# Shaping a minibinder against a streptococcal replication-relaxation protein

A phenylalanine sits one residue from the end of our target's chain, its ring part of a largely helical site that mixes hydrophobic side chains with histidines and glutamines. The target is a replication-relaxation family protein from Streptococcus, possibly just one domain of it.

Target sequence: MKWNQLTTQDIQILYFLNQARYATTSQLARLFYSDSDKPETAIRRANFTTQRLLKAGLVSHLKRRIGGVRKGSASYVWQITFQGLKLLKSQDETIALRYKNHYEPSQHHVEHTLAVTEIFV

We started from an 82-residue minibinder with four helices.

Starting binder: MSEKQERLIELLRKGYTEEELEEIVKLIEELSDDEKRKVRVEADIDMVLNASPAMREIMLELFKKYASEEVQEALEARLAAQ

Here is the predicted structure of the unmutated complex.
Amino acid sequence: MKWNQLTTQDIQILYFLNQARYATTSQLARLFYSDSDKPETAIRRANFTTQRLLKAGLVSHLKRRIGGVRKGSASYVWQITFQGLKLLKSQDETIALRYKNHYEPSQHHVEHTLAVTEIFV
Amino acid sequence: MSEKQERLIELLRKGYTEEELEEIVKLIEELSDDEKRKVRVEADIDMVLNASPAMREIMLELFKKYASEEVQEALEARLAAQ
Repeated sequence: MKWNQLTTQDIQILYFLNQARYATTSQLARLFYSDSDKPETAIRRANFTTQRLLKAGLVSHLKRRIGGVRKGSASYVWQITFQGLKLLKSQDETIALRYKNHYEPSQHHVEHTLAVTEIFV
Repeated sequence: MSEKQERLIELLRKGYTEEELEEIVKLIEELSDDEKRKVRVEADIDMVLNASPAMREIMLELFKKYASEEVQEALEARLAAQ
């Protein structure tokens, strides 16, 4: 996928994932689709976008899902891929390319990183 | 702004290590909701200001649409001061 095929919101999501390291679908919905009539609509919009970016190879999700009982079923945990980082760097030289560890992080590490992400949401 | 808030902002700004992740979680637990909101305002502004000029325009579009009035006012003030 080329830069000119990305919407402004696609780029915003990639930038956010680069900064936050991990975010759930629910967190992305609250940040990027807060203009939705209902929270369920925001989640569906976030699912559409993340699936499209996933198919393009720009984001990936962890094998495990995270979700509170009070907020419905488990959400995928998203991160930007190396391909997504290279795409950002092609337009913004300030982006640092980071090699991704292909091992899945511990649940403790993921939960703590998502707590940091929540500051932004 | 308190020392804890300033430390949290510093860690978010520079990027954190694994050891520093534990410090961030502790700070989040110790800060009140109001204190965290003020940190969030600074973090949002930093996200825009640290982007390249071209990407800054893209991030400004996001914040004009979705950010709180507090964030938008603070961002406008910081941009006017540049």

Every structure and outcome here was predicted by computer, and none was tested by experiment. A script chose the mutations, and each mutant was built on and compared with the best design so far, the incumbent. Mutated positions always belong to the binder.

## 1. Position 28

We began with I to V at position 28, in helix 2, where isoleucine lay against the target's V116 and I119. The result was a predicted loss. Valine still touched I119 but no longer reached V116, so it was probably too short to span this hydrophobic patch.

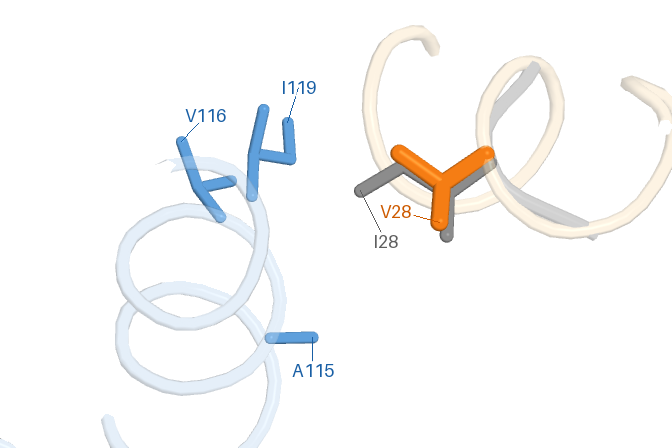
I to V at position 28 beside target A115, V116 and I119, with the old side chain gray, the new one orange and the target blue, as in all the close-ups. Only one of the repeated predictions is pictured each time, with dashes for its possible hydrogen bonds; the discussion ignores those that don't recur across predictions.

## 2. Position 12

Next came L to Y at position 12, in helix 1, where leucine rested on the target's F120. This was predicted to be damaging. Tyrosine touched target Q19, V116 and F120, and backbone hydrogen bonds formed to target R98. However, binder Y16 let go of target R21, and binder M47 of target Q19. The ring may have made room at its neighbors' expense.

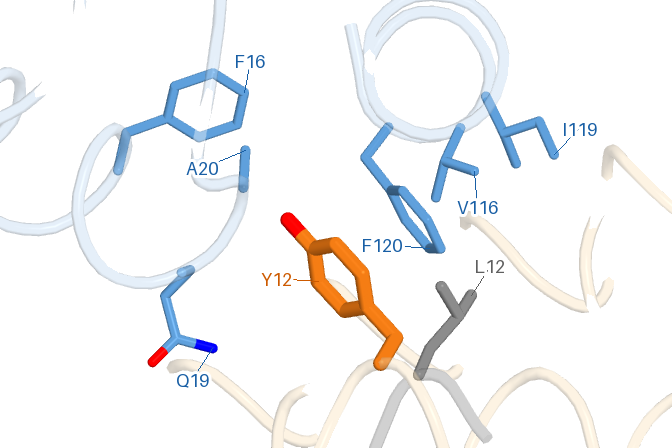
L to Y at position 12, with target Q19, V116, I119 and F120.

## 3. Positions 18, 40 and 58

This mutant combined E to D at position 18, R to L at position 40 and I to L at position 58. E18 had hydrogen-bonded to target H109. R40 had lain along target I119 and F120, bonding to the backbone of F120 and V121, while I58 had touched target I11 and made a backbone hydrogen bond with Q12.

The predicted loss was large, and the binder could not be placed reliably. Leucine cannot replace arginine's side-chain hydrogen bonds, but no single mutation could be blamed.

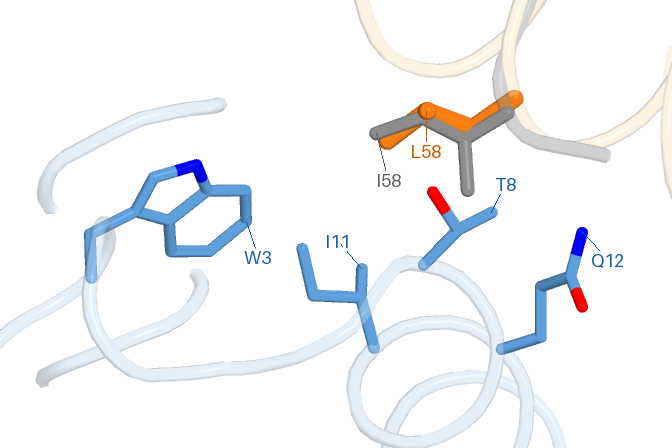
I to L at position 58, with target W3, T8, I11 and Q12.

## 4. Position 59

In helix 4, M to L at position 59 replaced a methionine that contacted the target's Q12 and Y15. The mutation was predicted to be tolerated, and the incumbent stayed. Leucine retained only Y15, suggesting that hydrophobic contact with that ring was enough here.

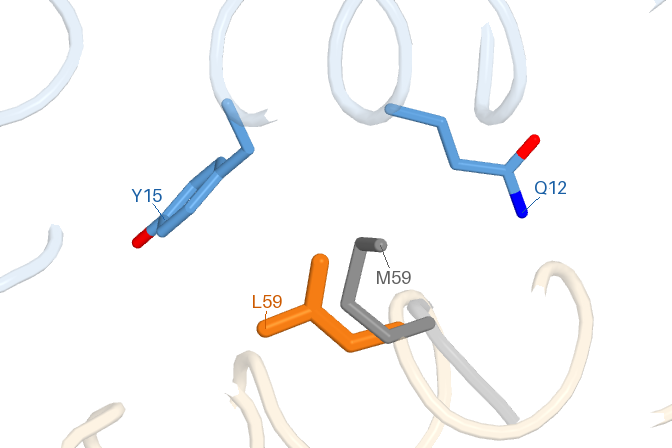
M to L at position 59, with target Q12 and Y15.

## 5. Position 61

Farther along helix 4 came E to Y at position 61, where glutamate leaned on target T8. This was computed to be highly unfavorable. No dependable binding arrangement emerged, leaving no contacts to explain the result. Perhaps the rigid ring fitted poorly there.

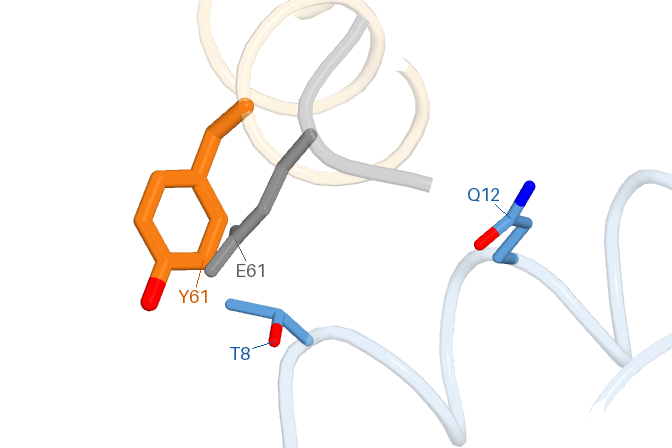
E to Y at position 61, with target T8 and Q12.

## 6. Positions 21, 24 and 40

Here we had L to Q at position 21, I to V at position 24 and R to V at position 40. L21 had nestled against target H109 and H112, I24 against V116, and R40 against the end of the target chain.

Together they gave a predicted loss. Glutamine kept both histidines and added hydrogen bonds to target H109 and T113, and both valines preserved the old packing. Position 40 lost its hydrogen bonds, though, as did binder E22 with target H112. The new polar contacts may not have repaid those lost.

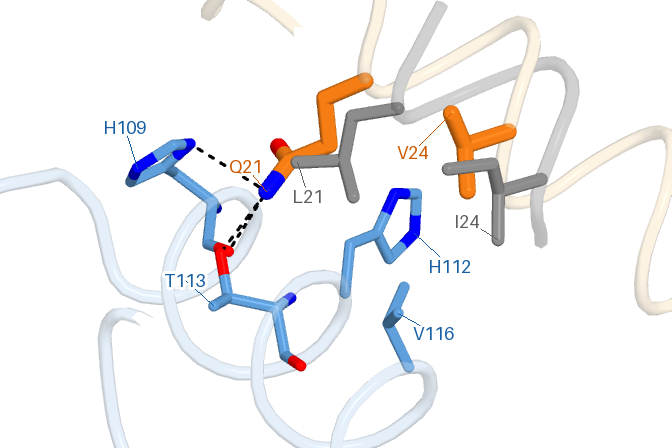
L to Q at position 21 and I to V at position 24, with target H109, H112, T113 and V116.

## 7. Position 61

We returned to the glutamate beside target T8 with E to L at position 61. The prediction was essentially unchanged, so the incumbent remained. Leucine only grazed target T8 and Q12. Neither the charge nor close contact seemed necessary, which pointed to tyrosine's bulk or shape as the earlier problem.

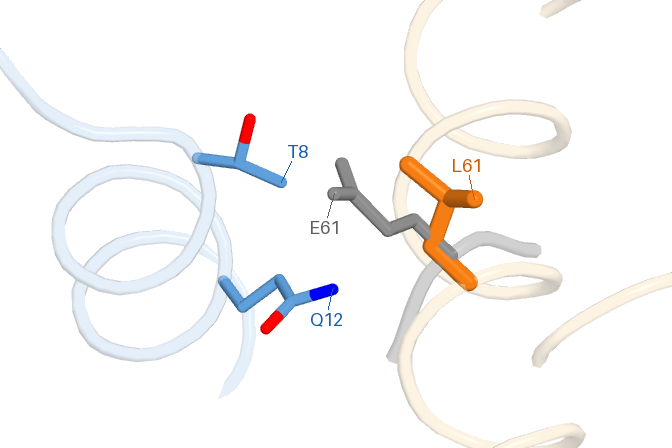
E to L at position 61, with target T8 and Q12.

## 8. Position 43

In helix 3, A to R at position 43 replaced a small side chain touching target F120. This was computed to be neutral and was not kept. Arginine maintained that contact and hydrogen-bonded to target Q19. The bond may merely have offset the cost of ordering a long, flexible side chain.

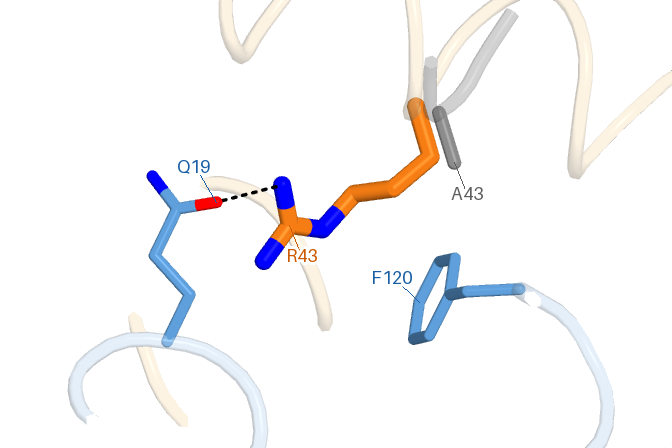
A to R at position 43, with target Q19 and F120.

## 9. Positions 12, 18 and 22

This mutant carried L to I at position 12, E to H at position 18 and E to Q at position 22. The leucine had touched target F120, and the glutamates had hydrogen-bonded to target H109 and H112, respectively.

The combination was predicted to be damaging. Isoleucine reached both I119 and F120, but the histidine and glutamine only brushed the target, and binder Y16 left target R21. Weaker polar pairing was a plausible cause, although the mutations were not separated.

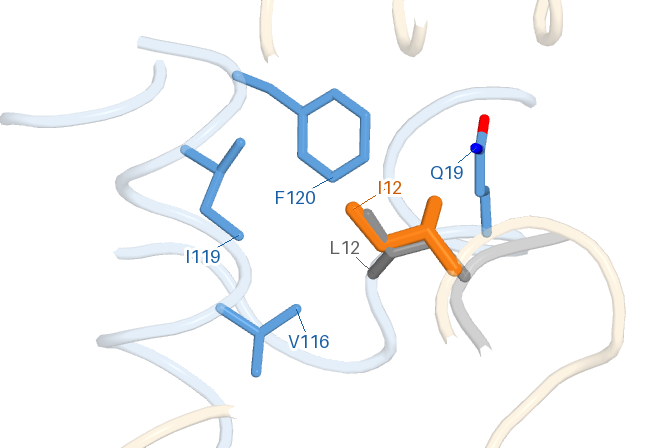
L to I at position 12, with target Q19, V116, I119 and F120.

## 10. Positions 16, 61 and 62

Next were Y to R at position 16, E to K at position 61 and L to A at position 62. Y16, in the first loop, had rested on target R21 and made a backbone hydrogen bond with it. E61 had touched target T8, and L62 target Q12 and F32.

A predicted loss followed. Arginine contacted V116 instead of R21, lysine found no lasting partner, and alanine kept only Q12. Uncovering F32 or bringing a positive charge near R21 could each have contributed.

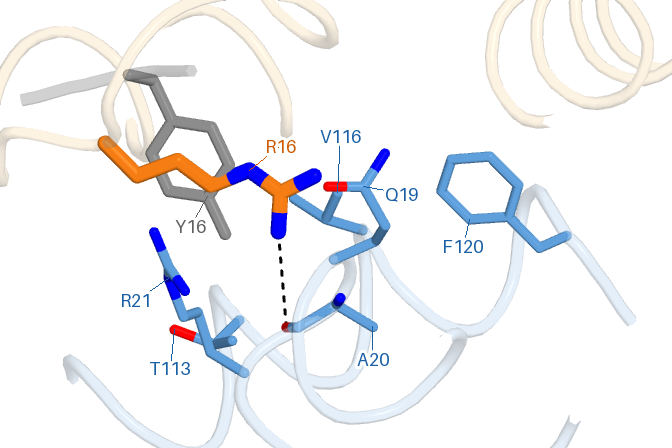
Y to R at position 16, with target Q19, A20, R21 and V116.

## 11. Position 21

L to A at position 21 shortened the helix 2 side chain that lay against target H109 and H112. This was predicted to be severely damaging, and the binder's placement became uncertain. Since glutamine had preserved these contacts in mutant 6, the position probably needed enough length to reach the histidine rings.

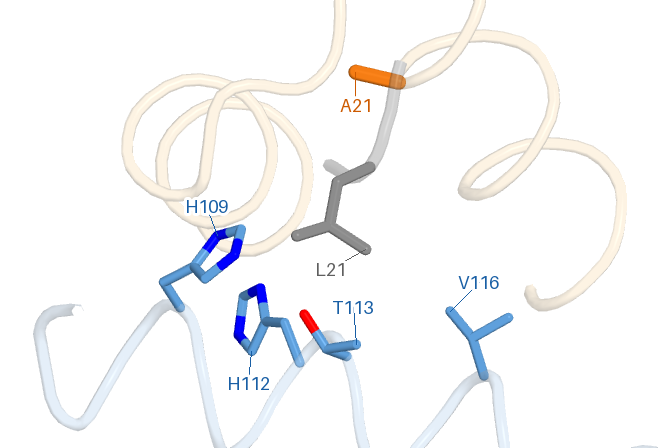
L to A at position 21, laid onto the incumbent's pose, with target H109, H112, T113 and V116.

## 12. Position 44

D to N at position 44 altered a helix 3 residue that scarcely met target F120. It brought a large predicted gain and became the incumbent.

Asparagine hydrogen-bonded to the backbone of F120, while binder R40 gave up its own bond there. Binder A51 also met target Y15, and some helix 2 packing lapsed. An amide can donate a hydrogen bond to a backbone carbonyl, which a charged aspartate cannot, and that likely explained the gain. Removing a negative charge near the target's chain end may also have helped.

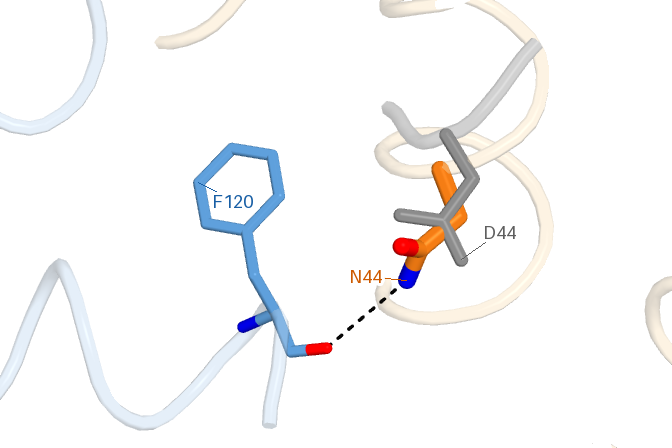
D to N at position 44, with target F120.

## 13. Positions 24, 51 and 66

On this new background came I to W at position 24, A to M at position 51 and Y to S at position 66. In the incumbent, these residues touched target V116, Y15 and D35, respectively.

The computed outcome was about level, and the mutant was set aside. Tryptophan stayed on V116, methionine made no persistent contact, and serine hydrogen-bonded to the backbone of target L31. Contacts came and went elsewhere, so opposing effects may have cancelled.

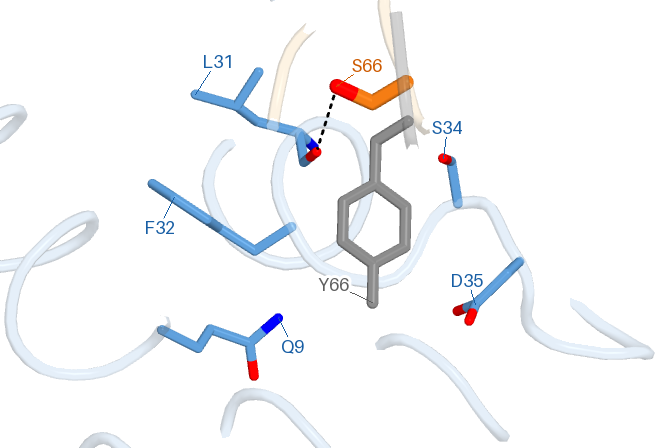
Y to S at position 66, with target L31, F32, S34 and D35.

## 14. Position 16

Y to F at position 16 removed just the hydroxyl from a loop residue that now touched target R21 and V116, with a backbone hydrogen bond to R21. The mutation was computed to be strongly unfavorable.

Phenylalanine kept only V116, and binder N44 lost its bond to target F120. The hydroxyl may have helped position the loop, but the contacts did not reveal how its removal disturbed N44.

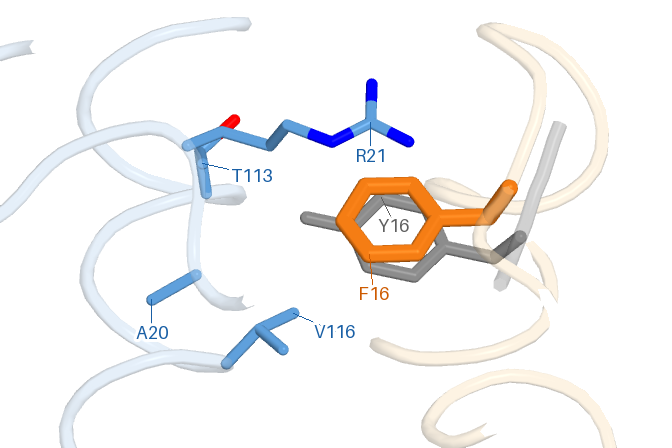
Y to F at position 16, with target A20, R21, T113 and V116.

## 15. Position 54

In helix 4, A to F at position 54 enlarged a residue that only skimmed target Q91. This was predicted to be advantageous, and the new incumbent carried both N44 and F54. The ring settled against target W3 and Q91, taking over the W3 contact from binder M55. An aromatic face probably covered the tryptophan well, where alanine had been too short to reach.

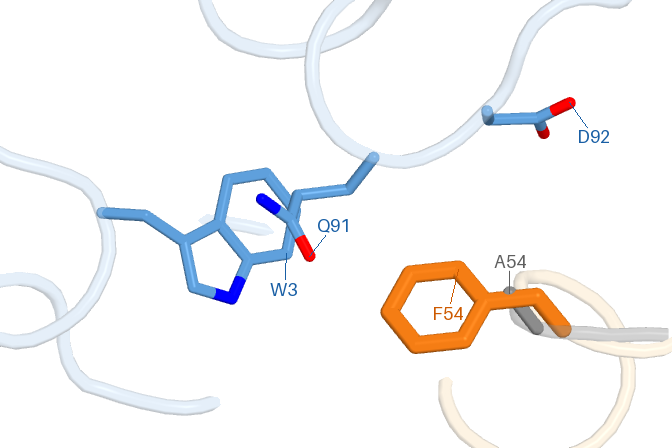
A to F at position 54, with target W3, Q91 and D92.

## 16. Position 15

G to A at position 15 added a methyl group in the first loop, where glycine had hardly touched target R21. The prediction showed no clear difference, and glycine stayed. Alanine met target R98 and Y99, and binder K14 made a backbone hydrogen bond with R98, while binder Y16 released R21. The loop appeared to exchange one set of partners for a comparable one.

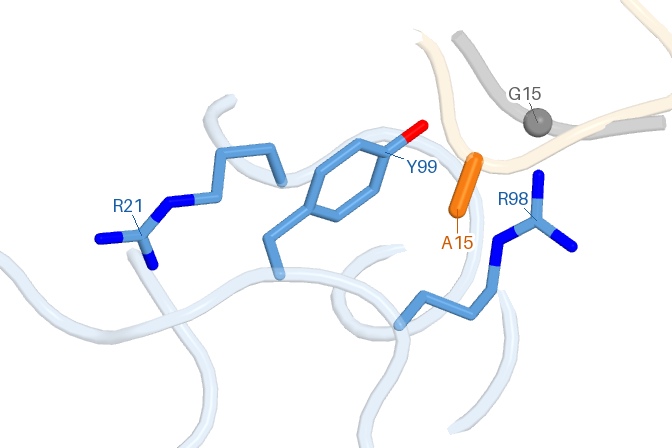
G to A at position 15, with target R21, R98 and Y99.

## 17. Positions 16, 52 and 54

This mutant joined Y to D at position 16, S to N at position 52 and F to Q at position 54. Y16 had engaged target R21 and V116, the loop residue S52 had hydrogen-bonded to target D92, and F54 had covered target W3 and Q91.

The predicted loss was steep, with no trustworthy placement of the binder. Losing both aromatic rings was a likely cause, given mutants 14 and 15, but the individual shares remained unknown.

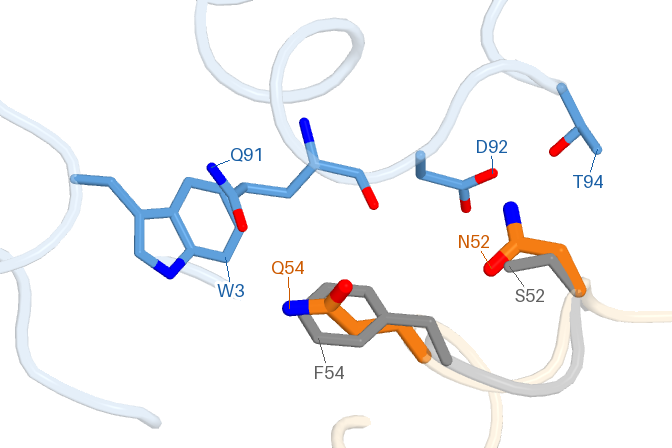
F to Q at position 54 and S to N at position 52, laid onto the incumbent's pose, with target W3, Q91, D92 and T94.

## 18. Positions 18, 24 and 66

Then came E to D at position 18, I to A at position 24 and Y to N at position 66. E18 had only light contact with target H109, and I24 lay on target V116. Y66 touched target D35 and made a backbone hydrogen bond with S34.

The set was computed to be favorable and became the incumbent. Aspartate formed a salt bridge with target R21, alanine largely withdrew from V116, and asparagine added a further hydrogen bond to S34. Binder Y16 left R21, while binder L12 and R13 made backbone bonds with target R98. The new polar pairings may have driven the gain, though none was isolated. Aspartate at 18 had also appeared in mutant 3, so its value could not be judged apart from its companions.

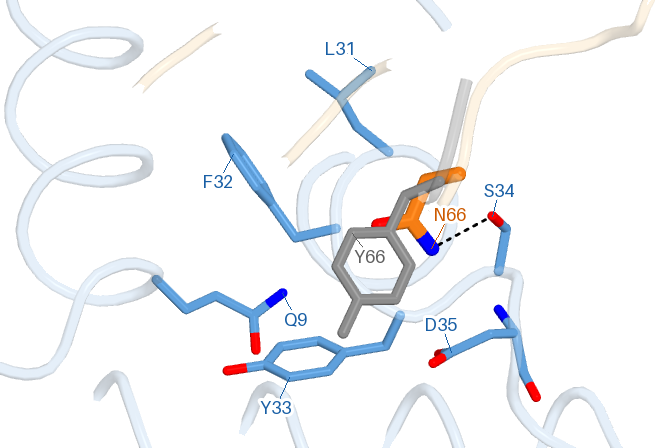
Y to N at position 66, with target F32, Y33, S34 and D35.

## What this target wants

Mutant 18 was the best design overall, a large predicted gain over the start with a confidently modelled interface. It carried D18, A24, N44, F54 and N66.

Final binder: MSEKQERLIELLRKGYTDEELEEAVKLIEELSDDEKRKVRVEANIDMVLNASPFMREIMLELFKKNASEEVQEALEARLAAQ

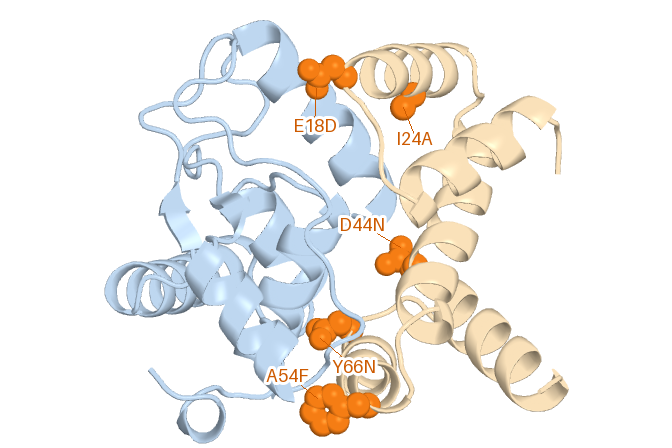
The final complex, with the target pale blue, the binder pale orange and side chains that differ from the start as orange spheres.

The predictions favored surrounding the target's I119 and F120 with packing from binder L12, I28, R40 and M47, and offering the F120 backbone a neutral hydrogen-bond donor at position 44. They favored a leucine-sized side chain at 21 against target H109 and H112, tyrosine at 16, and an aromatic ring at 54 against target W3. Binder I58, M59 and L62 supplied hydrophobic contact along target I11, Q12, Y15 and F32. An acid at 18 facing target R21 and an amide at 66 facing target S34 were supported only together with alanine at 24.

Positions 15, 43 and 59 tolerated the replacements tried. The predictions argued against shortening 21 or 28, placing tyrosine at 12 or 61, and removing the hydroxyl at 16. They also counselled weighing each new contact against the neighboring ones it displaced.